Editing a nanobody against an archaeal Holliday junction resolvase

The target is a Holliday junction resolvase from Archaea: MSSVYERELKGIFEGDEKTLSKITKTCSALEKGNYYLTQGKPFIVVRAAGSFGVDLVALRGDISFLMEIKSSNTDTLHFSSVDGKLQRQAEKMQRECEKTRTLPVYGFRLKGHGGDSWRLFTMEIQKLEGRAKILQNRLPKLALSKSGNFIMRWEDGLPLSDFLVYLCK

The starting binder is a nanobody, numbered sequentially along its chain: QVQLVETGGGLVQAGGSLRLSCATSGFTGSGYREGWYRQAPGKERELVASIRDSGVIEYADSVKGRFTISRDNAKNTISLEMNSLKPDDTAVYYCNIRDTENPDNENWGQGTQVTVSS

In silico complex, binder last:
């Protein structure tokens, strides 16, 4: 259960002062400033309770996207693990996002990492338009293993502080 | 019963081109990924290119810019256009279809040999 990290990411996107002050205690001054941008341009964030294979829905008048959250003590997640459950979940989300022309976002929280500890990724969606397409182009895609399953490496992701700049400036 | 039939393999000189085709019959899944894998002697089978029912395409890094996958929905056929072939592309190429909702519903062709001479 990752409800702690779901509440953390929800609070960050909503611009919640308590959440922002806590997560940014060990961030650089630049990173902290970037996190606080959501106070000026907040999202409505709704828990989806696993609908469409996602954890959160982020809504704002200019952009909306679906978010799935993973947290780990290790910096690499192989989606083929656990009998392929992670891979099936990702493929379901990608298919639903393709049908609805919405941006899927994966958030990877590295446990025990201080500072700017979230990394963001996406999956390719062919029919995205407008700001969603621009954001897809700025987000790293989940990598593929030789067997064709997703791999998420924390170091390959876009820092959340940078993503917030794209969303708010 | 799902059948996948590959055609188009052969011997080609380095720098040359080949086009592989795979006709699929009997597949009934609504969510799926089709693709080409290859296996060189002594190596693991690896993804070369895939195309999903949605149209999303992925390529292995080693073939980006040289290979193109496409799908003809009317013929239930996928194709792999292979250009600028290198000896390292020598392998048996397999067509695959995988049900993304039922992982046990995965089907393979028998393979077609591609040999690239230097």

Every structure and binding effect described here is computed rather than measured.

Problem: The binder's V56, in CDR2, rests against target E124 and Q126. Would you keep the V56->L candidate or drop it?

Solution: Drop it; predicted binding suffers. Leucine keeps both contacts and reaches target Q94, while binder S54 gains a hydrogen bond to target E98. These contacts don't explain the loss.

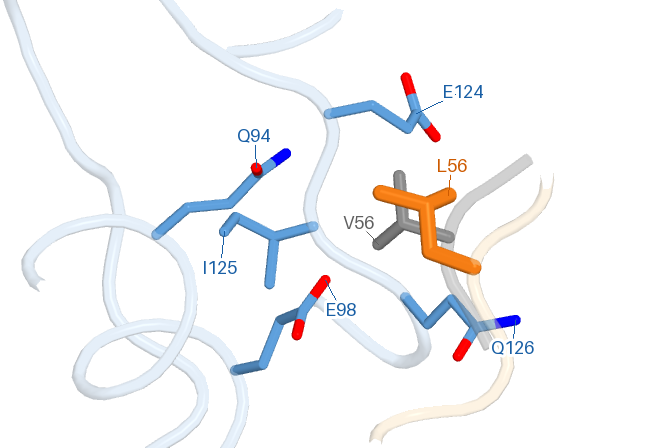
V56->L near target Q94, E124 and Q126, with the old side chain gray, the new one orange and target residues blue. Here and below, any dashes link polar atoms that lie close in one sampled model; a bond that most other predictions lack is treated as absent in the text.

Problem: In CDR1, S30 hydrogen-bonds through its backbone to target R95. Would S30->E beat the best design so far?

Solution: Probably not; it is predicted to fall short. Glutamate only grazes R95. Opposite charges look attractive, but the edit seems to cost the backbone bond without supplying a salt bridge.

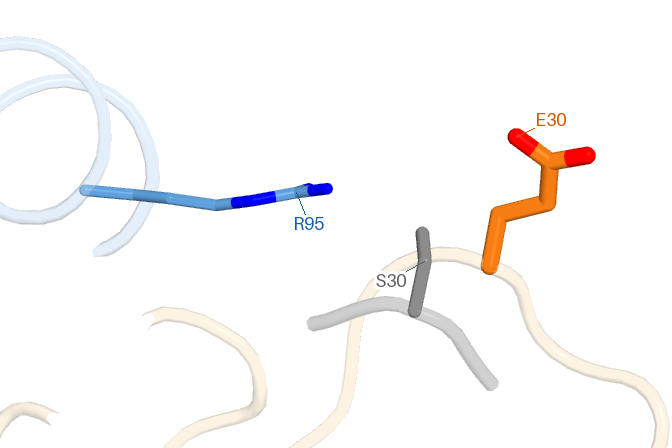
S30->E beside target R95.

Problem: T100, in CDR3, sits against target E91. Does T100->A tend to improve binding or spoil it?

Solution: It spoils predicted binding badly, and the binder can no longer be placed reliably. Alanine lacks threonine's hydroxyl and may be too small to fill this spot.

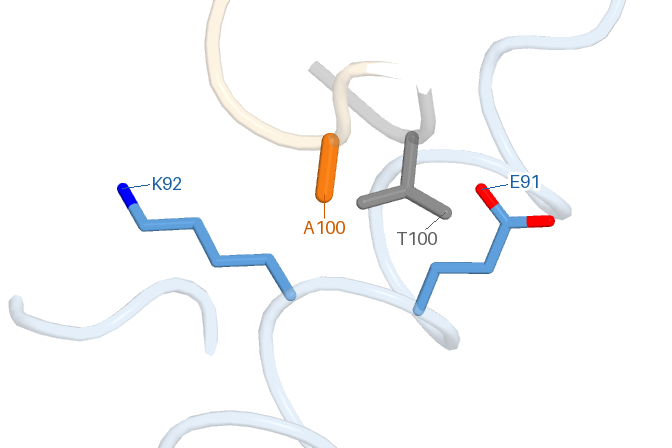
T100->A with target E91 and K92.

Problem: R33, in CDR1, touches target G148 and hydrogen-bonds to its backbone, while S54, in CDR2, contacts target E98. What would you expect from R33->M/S54->R?

Solution: Expect much weaker binding. No dependable complex emerges, and this candidate alone cannot tell us which edit is responsible.

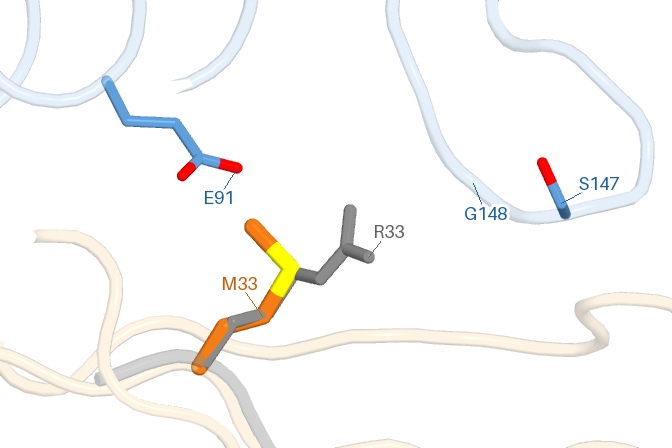
R33->M laid onto the earlier design's pose, with target E91, S147 and G148.

Problem: R98, in CDR3, forms a salt bridge with target E91. What's the verdict on R98->I?

Solution: Unfavourable, with far weaker predicted binding and no clear docking position. Isoleucine cannot pair with a carboxylate, so the missing salt bridge is a likely cause.

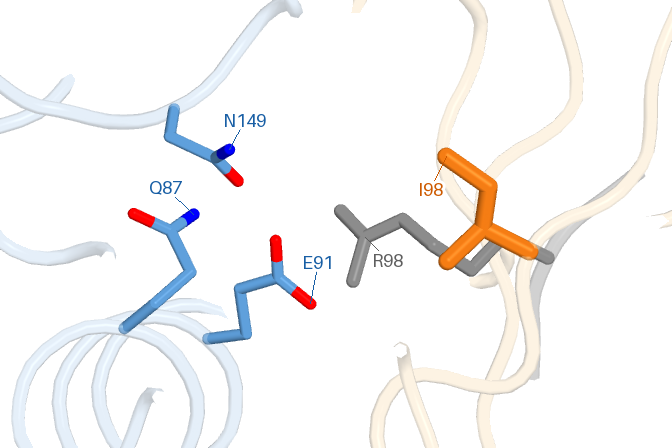
R98->I with target Q87, E91 and N149.

Problem: R52, in CDR2, lies against target E91, forms a salt bridge with it and hydrogen-bonds to target Q94. Would you keep R52->S or drop it?

Solution: Drop it; modelled binding weakens. Serine makes no lasting contact. Elsewhere, binder R33 and Y37 lose their hydrogen bonds to the target backbone at G148 and S147, and binder T100 leaves E91. A large side chain here may help seat the whole interface.

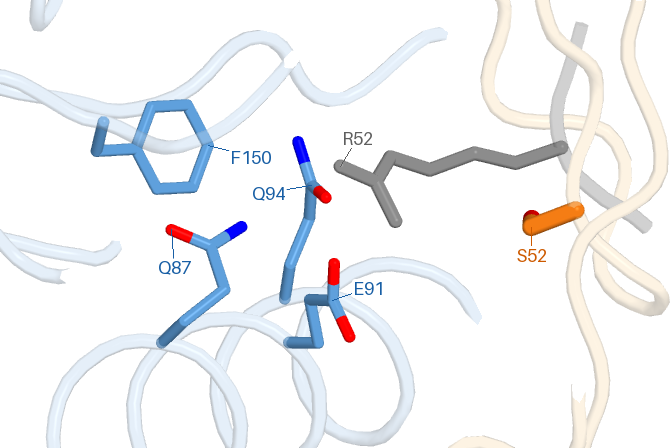
R52->S with target Q87, E91, Q94 and F150.

Problem: The binder's S54 touches target E98. If S54->R were built on its own, would it beat the best design so far?

Solution: Probably not; it is predicted to fall far short, with no trustworthy bound arrangement. E98 might seem a natural partner, but target R95 and K99 lie nearby and could repel arginine. This edit could account for the earlier pair's result, leaving the effect of R33->M unknown.

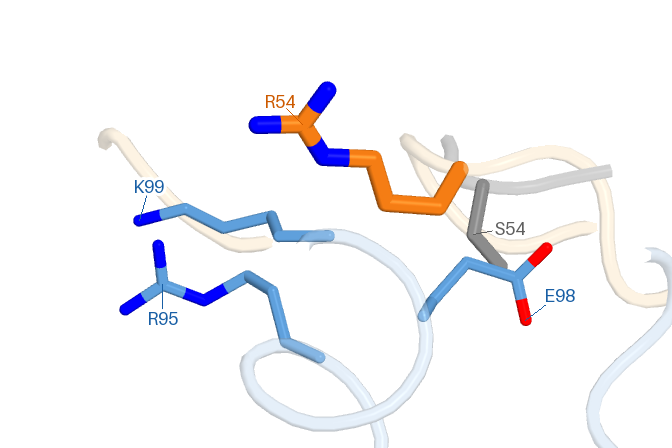
S54->R with target R95, E98 and K99.

Problem: Does S54->K, replacing that same serine against target E98, improve binding or spoil it?

Solution: It spoils computed binding severely, and the binder's placement is again uncertain. Two differently shaped cations giving the same result suggests that positive charge is unwelcome here.

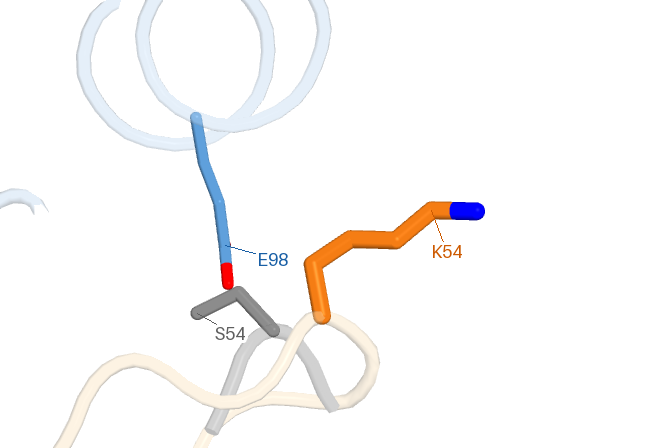
S54->K beside target E98.

Problem: What would you expect if S54->L put a hydrophobic side chain where the serine meets target E98?

Solution: Expect roughly unchanged binding, so serine stays. Leucine touches target R95, E98 and K99, but binder E101 loses its salt bridge to R95, perhaps cancelling the gain. Since some bulk is tolerated, charge looks the likelier trouble with arginine and lysine.

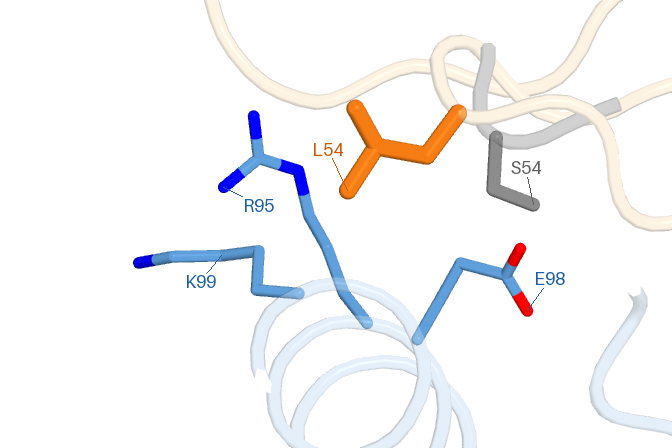
S54->L with target R95, E98 and K99.

Problem: Back at the salt bridge between binder R98 and target E91, what's the verdict on R98->L?

Solution: Strongly unfavourable for predicted binding, with no convincing complex. Leucine branches differently from isoleucine yet fares just as poorly, which points to the loss of arginine's charged tip.

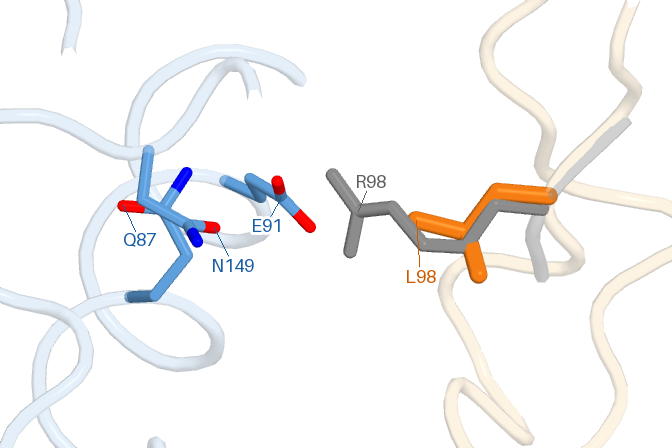
R98->L with target Q87, E91 and N149.

Problem: R98->K swaps the arginine paired with target E91 for another positive residue. Keep it or drop it?

Solution: Drop it; predicted binding suffers, though less than with the hydrophobic replacements. Lysine hardly reaches E91. Charge probably helps, but arginine's length and broad hydrogen-bonding group seem to matter too.

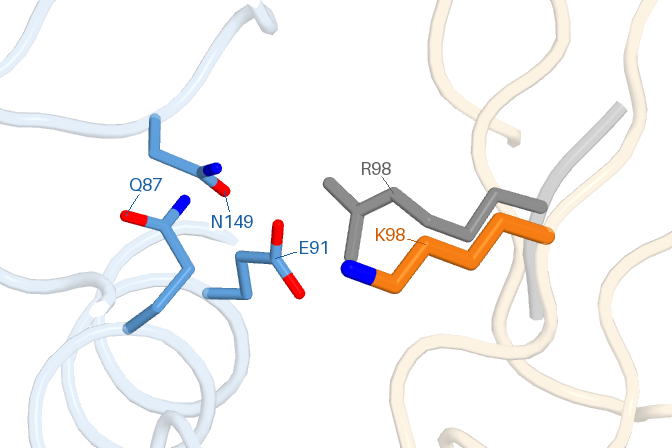
R98->K with target Q87, E91 and N149.

Problem: D53, in CDR2, makes a salt bridge with target R95, and P103, in CDR3, leans on target R88. Would D53->Q/P103->S beat the best design so far?

Solution: Probably not; computed binding falls far short, and no reliable binding mode appears. The pair removes both a negative charge and a rigid ring, and either loss could be responsible.

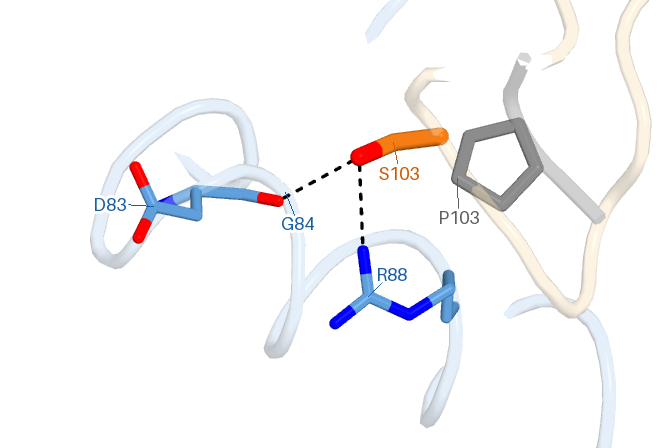
P103->S with target D83, G84 and R88.

Problem: E58, in CDR2, rests on target L144. Does E58->Q tend to improve binding or spoil it?

Solution: It improves predicted binding, and this candidate becomes the best design so far. Glutamine keeps the L144 contact and hydrogen-bonds to the backbone of target L142. Binder L47 also meets L144, while binder R52 trades its packing against target E91 for packing against Q94 and a salt bridge with E98. A neutral amide can donate a hydrogen bond and probably suits a hydrophobic neighbour better than a carboxylate does.

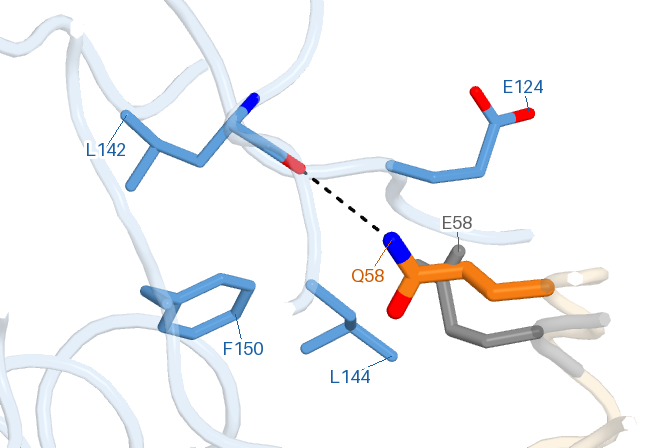
E58->Q with target E124, L142, L144 and F150.

Problem: G31, in CDR1, has no consistent contact with the target. What would you expect from adding G31->N to the design carrying E58->Q?

Solution: Expect much weaker binding, so glycine stays. Asparagine lies against target R95 and hydrogen-bonds to it, and binder V56 reaches target E98. However, binder L47 loses target L144, and binder R52 gives up its new packing against Q94 and its bridge to E98. The local gain may come at the price of a poorer fit elsewhere.

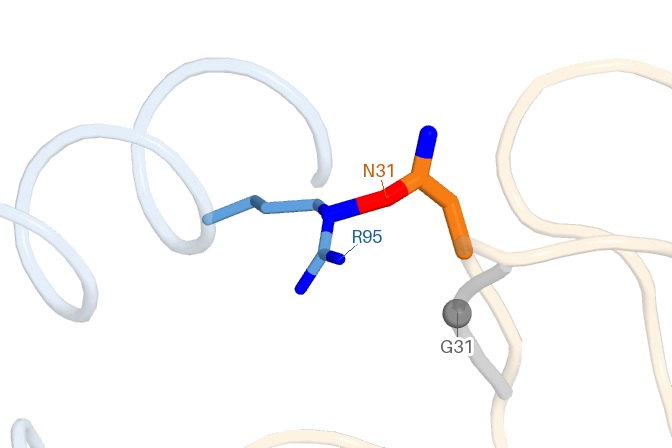
G31->N beside target R95.

Problem: The binder's R52 now touches and hydrogen-bonds to target Q94 and forms a salt bridge with target E98. What's the verdict on R52->Y?

Solution: Favourable: predicted binding improves, and the edit is carried forward with E58->Q. Tyrosine sits against target E91 and hydrogen-bonds to it, plausibly offering the reach that serine lacks. Binder D53 also no longer crowds the like-charged target E98. Together these changes may outweigh losing binder L47's contact with L144 and binder S54's hydrogen bond to E98.

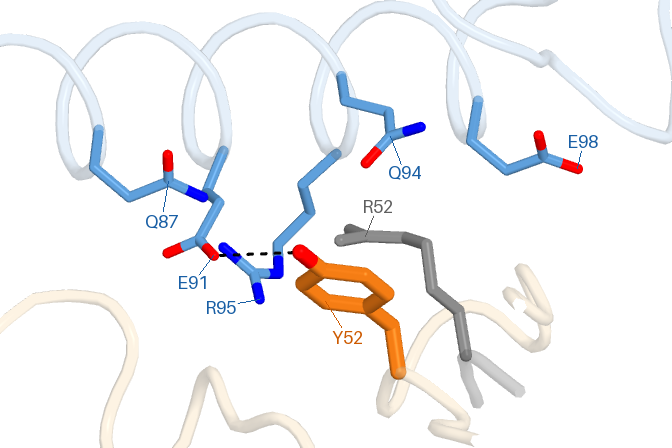
R52->Y with target E91, Q94, R95 and E98.

Problem: In this design, binder G31 just brushes target R95, and binder P103 rests on target R88. Would you keep G31->N/P103->L or drop it?

Solution: Keep it; modelled binding improves. Asparagine again touches and hydrogen-bonds to R95, while leucine spreads across target G84, Q87 and R88. Leucine's wider contact may drive the gain, or asparagine may fit better now that Y52 is present. Neither edit is tried alone on this design, so neither can take the credit.

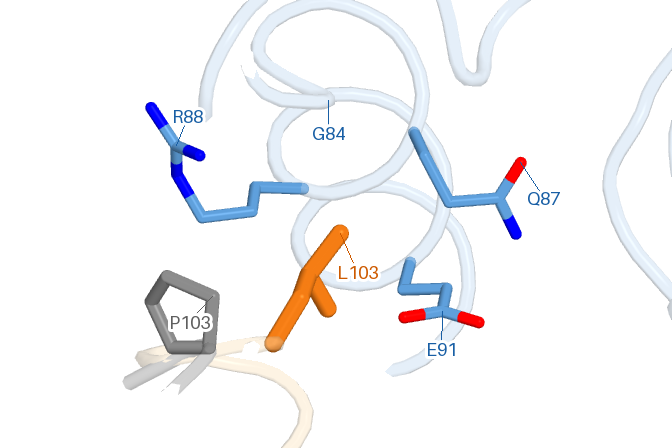
P103->L with target G84, Q87, R88 and E91.

The best design overall carries G31->N/R52->Y/E58->Q/P103->L. It is predicted to bind far better than the start, and its interface is modelled with confidence.

Its sequence is: QVQLVETGGGLVQAGGSLRLSCATSGFTGSNYREGWYRQAPGKERELVASIYDSGVIQYADSVKGRFTISRDNAKNTISLEMNSLKPDDTAVYYCNIRDTENLDNENWGQGTQVTVSS

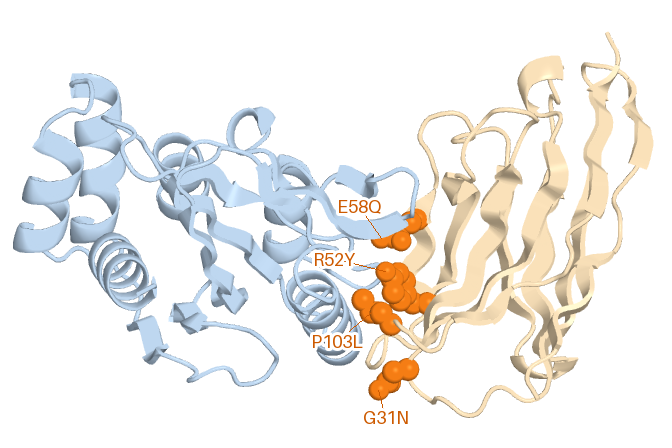
The final complex, with the target pale blue, the binder pale orange and the side chains that differ from the start as orange spheres.

The predictions favour a binder that surrounds the target's helical residues E91 and R95 with polar partners. E91 takes salt bridges from binder R33 and R98 and a hydrogen bond from Y52. R95 takes a salt bridge from binder D53 and hydrogen bonds from N31 and T100, which also rests against E91. Among the residues tried, the preferences are arginine at binder position 98, threonine at 100 and tyrosine at 52. N31 is favoured only in the company of Y52 and L103, the leucine that covers target G84, Q87 and R88.

A second patch runs from target L144 to G148. Here the predictions favour neutral glutamine at binder position 58 against L144, while binder R33 and the framework residues Y37 and L47 hydrogen-bond to the target backbone.

They disfavour positive charge at binder position 54, hydrophobic residues or even lysine at 98, shrinking 52 or 100, glutamate at 30 and leucine at 56. An added contact can come with weaker predicted binding, so judge each edit by what happens across the whole interface.